# Shaping a nanobody against a RelE/StbE toxin

The target is a type II toxin-antitoxin system mRNA interferase toxin of the RelE/StbE family, from Apilactobacillus.

Target sequence: MIVTGVNLMAKLRFRPSRDFNIELKRLSKLDRSIVSEVRAAIDILLEMNSLPEEFKDHQLKNELSDYREFHIRDTPKYRQPSQINDVIITYSVNYGDLVLTAIHIGTHKSIFGK

Starting nanobody (VHH), numbered sequentially rather than by an antibody scheme: QVQLQESGGGLVQPGGSLRLSCAASGFDFRTFAISWVRQAPGEGREWVSGISWSDDTTDYADSVKGRFTIARDNVKNTLYLLMDSLKSDDTAVYYCAKSYIDDPRTSVKFFASWGQGTQVTVSS

In silico complex, binder last:
């Protein structure tokens, strides 16, 4: 039987790392709305297996190529990055176990040292 | 699995009225909101109106406040946008989209599961 026009999407379970939970809790004390934004982004990713283009979801390079990142918040034009206006999430997906693991949340500087 | 179907668009004269409908299936209105977003030719997507799923609070873009009314029917899983006093600036494709944040006003990036849109054209 051929199923035309139907895309089969695997249903992933969400598993935050210990570091992610600690980092998210810290950010939530700075800006409570980050929690709802993160939950929304994760729910979209789990339900659709992709994110809207505005999140800039992409695979990381080189030794980090098993990981992906996306942007919860981007620094506004003409402003300096801050802990609450430069917010990215790194994650990985294990399609064998059907698990999405959120690994870190923070700024580009706090996660990558830049 | 999530399906959204907009309808009710058309050509109207300035000052006219339209009612848009958005039929939804594949999710429970009680745990997600549906909002209206529009896109004029050559422009980005503009949030128009939203409704909170938890307490039914509504909000509207300043450009439509007082002229547009959002409503939903949770039994029929249908969202409505009543548009009165239409202006040429309201010409756009109108979409409904599943909102993942329970705030009637939020960034369009947190919307997913878009409908195909319905064209509204206001011209004399």

Every structure described here, and every gain, loss or lack of effect, is a computed estimate rather than a measurement.

## The CDR3 contact face

Q: Step 1 combines K109R and F110L in the binder's CDR3 loop. K109 lies against target E54 and F55 and hydrogen-bonds to the backbone of target I72, while F110 rests on target E37, A40 and F55. How does the pair fare?

A: It is predicted to be severely damaging, so the starting design remains the incumbent, the best so far. No reliable binding pose emerges. Charge and hydrophobic character are both preserved, which suggests that shape matters, but either mutation could be responsible.

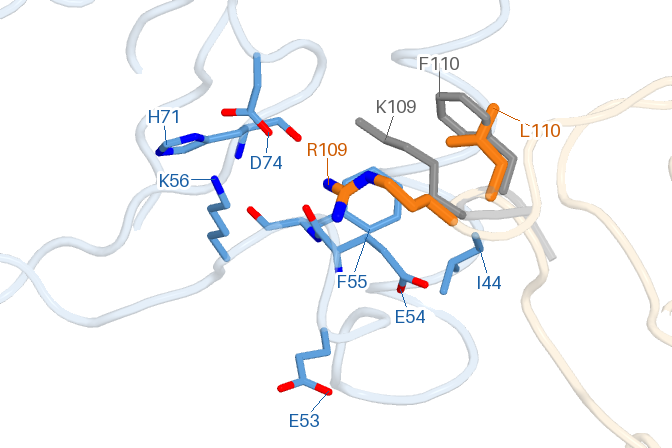
K109R and F110L laid onto the incumbent's pose near target I44, E54 and F55, with old side chains gray, new ones orange and target residues blue. Each close-up shows one of several predicted models, with close polar atoms joined by dashes; the description keeps to bonds found in a majority of the models.

Q: Step 2 makes K109M alone, replacing the lysine that reaches past target E54 and F55 to I72. What follows?

A: The mutation is predicted to be highly damaging, and the binder cannot be placed with confidence. Methionine is similarly long and flexible but lacks the charged amino group. It probably forfeits both the backbone hydrogen bond and any attraction to acidic target E54.

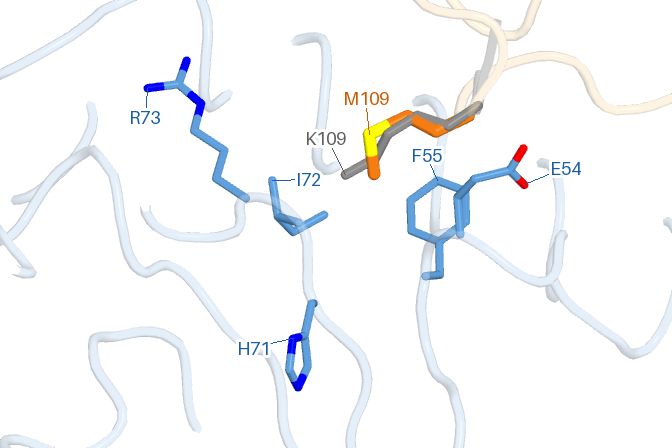
K109M superimposed on the incumbent's pose, beside target E54, F55 and I72.

Q: Step 3 pairs K109R with F110E, changing residues that both touch target F55. What is the effect?

A: This pair is predicted to be severely damaging, with no dependable pose. Glutamate would put a negative charge near target E37 and withdraw a ring from target A40 and F55. That is a plausible cost, though it cannot be separated from the arginine's effect.

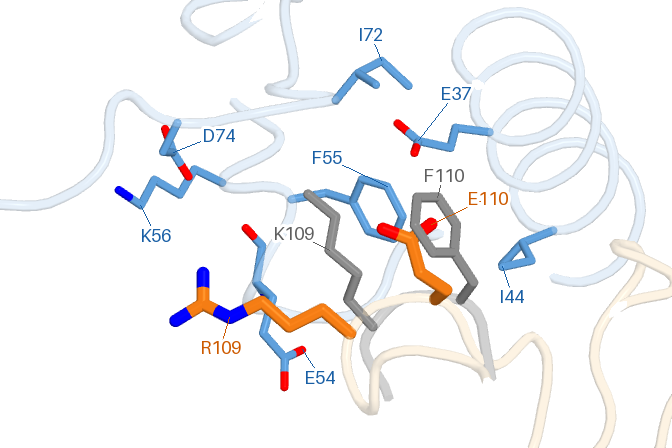
F110E and K109R laid onto the incumbent's pose, with target E37, E54, F55 and I72.

Q: In step 4, K109R comes with I101L. The isoleucine sits against E37 and A40 on a target helix, and the lysine bonds to I72 on a target strand. How does this compare?

A: The combination is predicted to be strongly damaging, and its contacts are uncertain. Arginine's broad, flat tip may not reproduce lysine's fit against the backbone, but the leucine could also contribute.

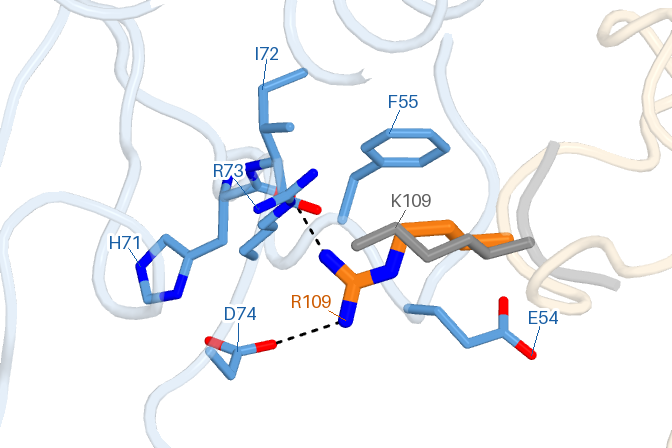
K109R among target E54, F55, H71, I72 and R73.

Q: Step 5 makes Y100W in CDR3. The tyrosine lies along target A40, D43, I44 and E47, and hydrogen-bonds to E47. What does a different aromatic ring do?

A: Tryptophan is predicted to be very damaging, leaving no trustworthy pose. It is bulkier and has no hydroxyl, so it may be unable to lie along the helix and bond to target E47 at once.

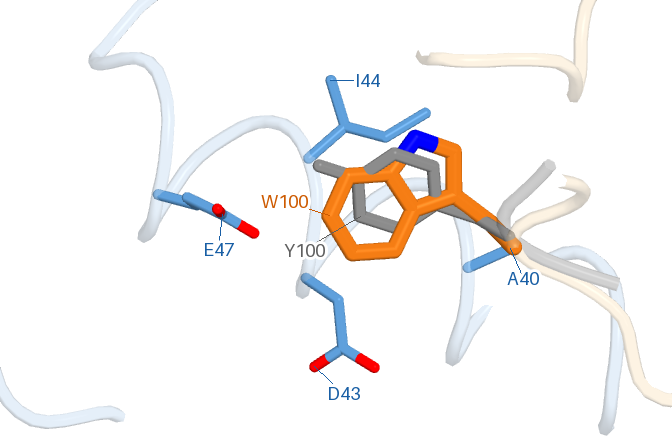
Y100W beside target A40, D43, I44 and E47.

Q: Step 6 introduces I101Y and F110H. Both original residues touch target E37 and A40, and F110 also meets target F55. What results?

A: Together they are predicted to be severely damaging, and the binder's placement is unresolved. Tyrosine may crowd the helix, while the smaller, more polar histidine may cover the nonpolar patch poorly. Neither effect is isolated.

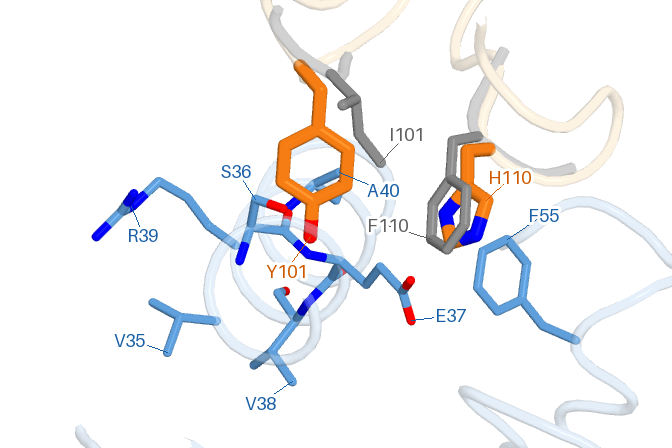
F110H and I101Y overlaid on the incumbent's pose, near target S36, E37, A40 and F55.

Q: Step 7 makes F110L by itself, exchanging the ring that contacts target E37, A40 and F55 for a branched side chain. How does it do?

A: The exchange is predicted to be highly damaging and yields no convincing pose. Hydrophobicity alone appears insufficient here. Phenylalanine's reach and flat face probably help it span the space between target A40 and F55.

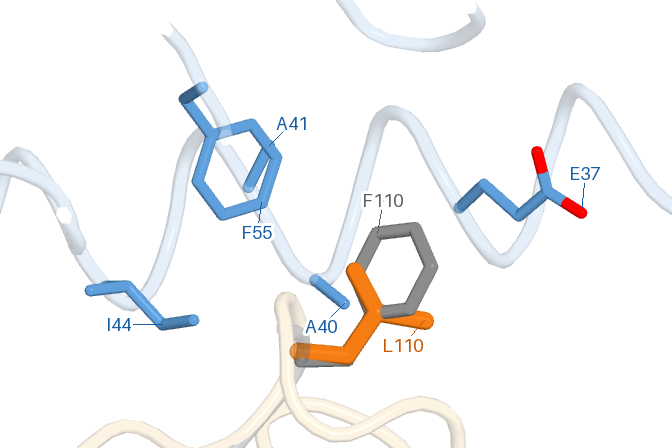
F110L laid onto the incumbent's pose, with target E37, A40, I44 and F55.

## CDR3 and the neighboring CDR1

Q: Step 8 joins I101L to T106S, both in CDR3. I101 touches target E37 and A40, whereas T106 has no lasting target contact. What happens?

A: The pair is predicted to be damaging, though less so than the earlier variants. No pose is reliable enough to explain the result. Leucine branches farther from the backbone than isoleucine, which may alter the fit in this loop, and the serine's role is unknown.

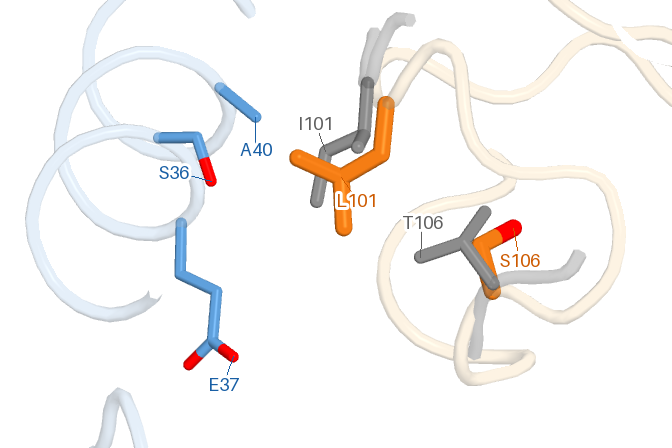
I101L and T106S, shown with target S36, E37 and A40.

Q: Step 9 makes K109M and F110M, at residues that between them contact target E37, A40, E54, F55 and I72. How do adjacent methionines fare?

A: They are predicted to be strongly damaging, with no settled pose. K109M already carries a large cost alone, so this says little about methionine at binder position 110, except that it does not rescue the design.

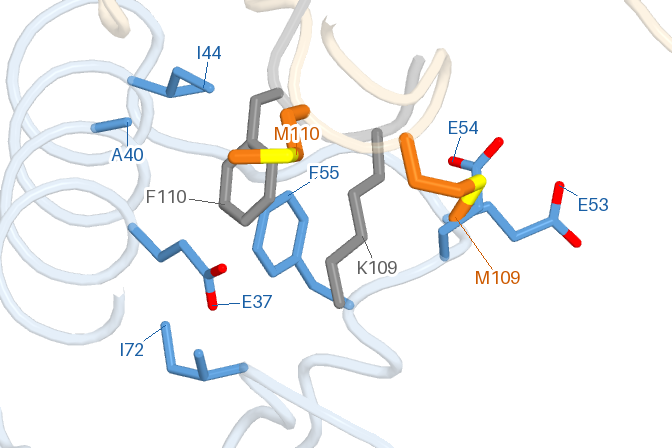
K109M and F110M superimposed on the incumbent's pose, near target E37, A40, E54, F55 and I72.

Q: Step 10 combines F29L in CDR1 with I101L. F29 makes no consistent target contact, and I101 leans on target E37 and A40. What is the outcome?

A: The variant is predicted to be very damaging, and its interface cannot be defined. F29 may support the binder's own loops, but the leucine at 101 could equally account for the loss.

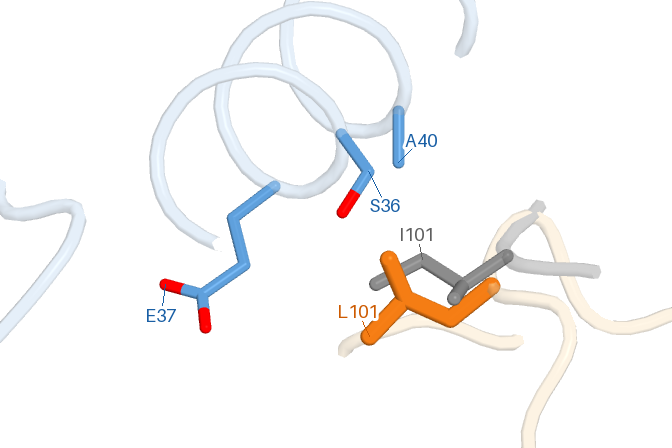
I101L next to target S36, E37 and A40.

## The interface rim and the target helix

Q: Step 11 makes S113W near the end of CDR3, where the serine only grazes target M48. What does a much larger side chain do?

A: It is predicted to be advantageous, and the S113W design becomes the incumbent. W113 lies against target E47 and M48, and binder A112, which touches target I44 in the starting design, gains contact with M48. The broad indole ring likely covers nonpolar surface that serine leaves exposed, extending the interface along the helix.

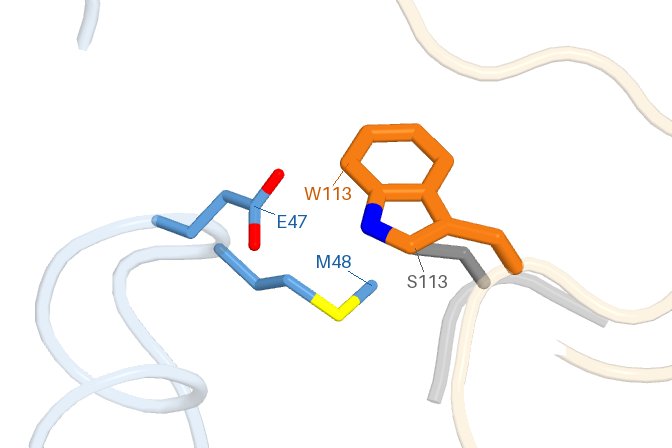
S113W with target E47 and M48.

Q: With W113 carried forward, step 12 makes I101L alone, at the contact with target E37 and A40. How does it compare with the incumbent?

A: The mutation is predicted to be severely damaging, and no credible pose remains. Leucine and isoleucine are isomers, so the cost presumably comes from how the shifted branch fits these particular surroundings.

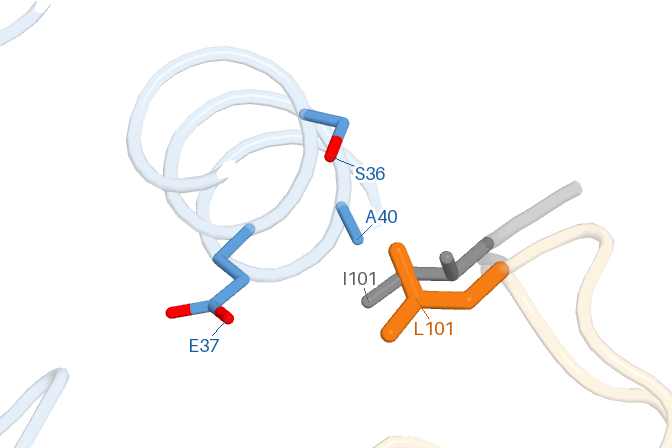
I101L alongside target S36, E37 and A40.

## CDR1 and both sides of CDR3

Q: Step 13 pairs T31S in CDR1 with F111L in CDR3. T31 has no stable target contact, and F111 just brushes P52 in a target loop. What comes of trimming both?

A: The pair is predicted to be advantageous, and both mutations join W113 in the incumbent. S31 still makes no regular contact and L111 still only skims target P52, so the contacts do not explain the gain. Smaller side chains may let the loops settle differently, but neither mutation can be credited alone.

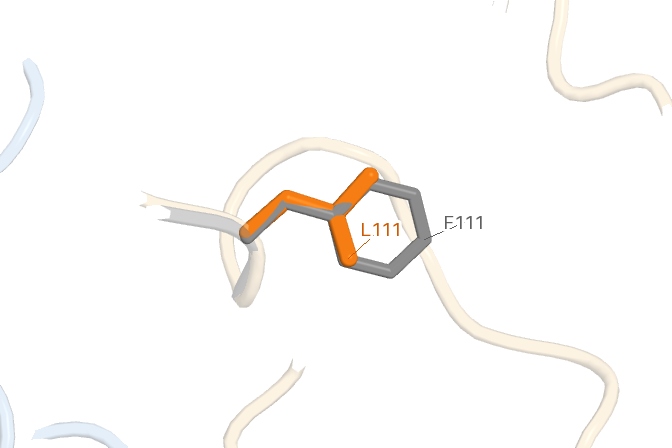
F111L, with no target residue near enough to be drawn.

Q: Step 14 makes K109R and W113S. The lysine engages target E54, F55 and I72, and the tryptophan covers target E47 and M48. What is the result?

A: This combination is predicted to be highly damaging, with no reliable pose. Restoring serine presumably gives up the packing gained in step 11. Every variant containing K109R has also fared much worse, which casts suspicion on arginine without isolating it.

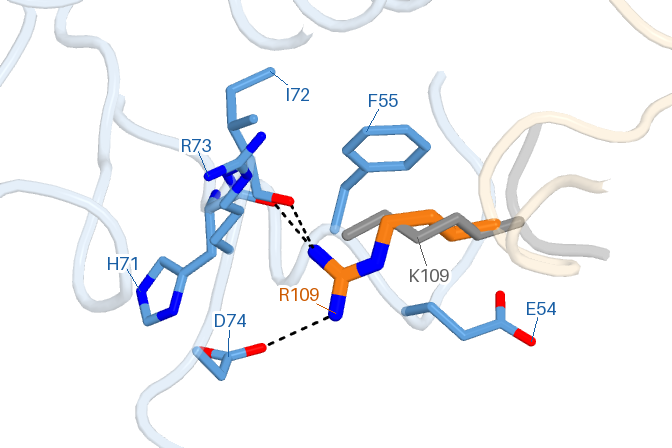
K109R near target E54, F55, I72 and D74.

Q: Step 15 makes F32R in CDR1, replacing a ring that has no persistent contact with the target. How does the design respond?

A: Arginine is predicted to be strongly damaging, and the binder's position becomes uncertain. No lost target contact accounts for this. F32 may pack within the nanobody and brace its loops, a role poorly suited to a charged side chain.

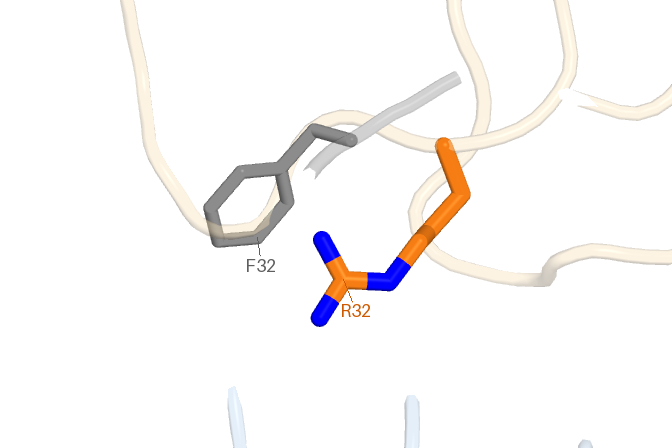
F32R, with no target residue within drawing distance.

Q: Step 16 combines A33G in CDR1 with I101L. A33 has no sustained target contact, while I101 rests against target E37 and A40. What happens?

A: The pair is predicted to be advantageous, and both mutations enter the incumbent. L101 keeps the contact with target A40 and meets S36 in place of E37, while G33 has no regular target partner.

Because I101L alone is damaging in step 12, its effect seems to depend on its surroundings. Glycine may provide room or flexibility that lets leucine settle on the helix. However, binder S31 and L111 are also new since that step, so the gain cannot be assigned to A33G alone.

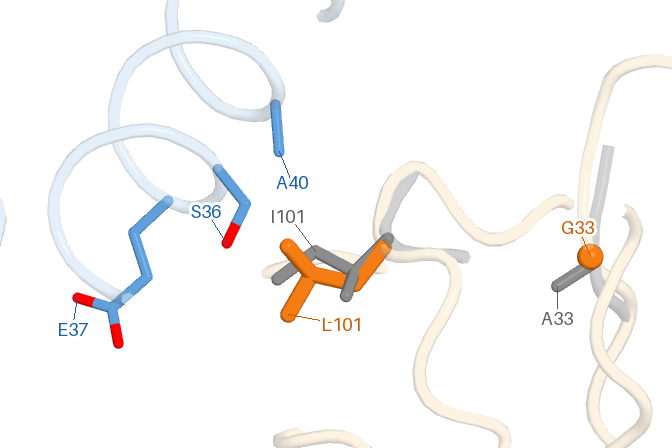
I101L and A33G, shown with target S36, E37 and A40.

## The whole interface

The best design is the one from step 16. It carries T31S, A33G, I101L, F111L and S113W, which together are predicted to be strongly advantageous over the start, and its interface is modelled with confidence.

Final sequence: QVQLQESGGGLVQPGGSLRLSCAASGFDFRSFGISWVRQAPGEGREWVSGISWSDDTTDYADSVKGRFTIARDNVKNTLYLLMDSLKSDDTAVYYCAKSYLDDPRTSVKFLAWWGQGTQVTVSS

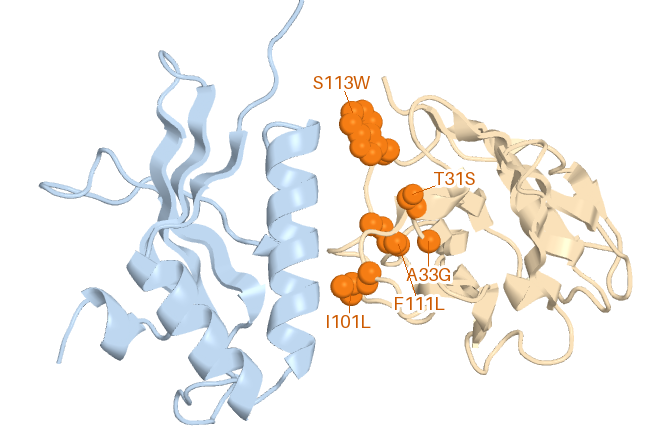
The final complex, with the target pale blue, the binder pale orange and the side chains that differ from the start as orange spheres.

## What this target wants from a binder

The predictions favor a CDR3 that covers the target's helical surface from S36 to M48 with aromatic and nonpolar side chains. Binder position 100 favors tyrosine, lying along target A40, D43 and I44 and hydrogen-bonding to E47. Position 110 favors phenylalanine, spanning target E37, A40 and F55. Position 113 favors tryptophan over serine, covering target E47 and M48 and, in the final model, also hydrogen-bonding to E47.

Positive residues complete the modelled interface. Binder K109 crosses target E54 and F55 to bond with the backbone of I72. Binder R45 in the framework and K98 in CDR3 form salt bridges with target E54 and E47, respectively, although no mutation tests their importance.

Binder position 101 suits a branched nonpolar residue against target A40, with leucine favored only in the design that also carries S31, G33 and L111. Residues with little or no target contact therefore deserve attention too.

The predictions argue against Y100W, K109M, F110L and F32R, each very damaging on its own. K109R, I101Y, F29L, T106S and glutamate, histidine or methionine at 110 appear only in damaging pairs, so the case against each is less certain. At the central contacts, the predictions favor keeping the exact ring shapes and hydrogen-bond donors while adding nonpolar coverage at the rim.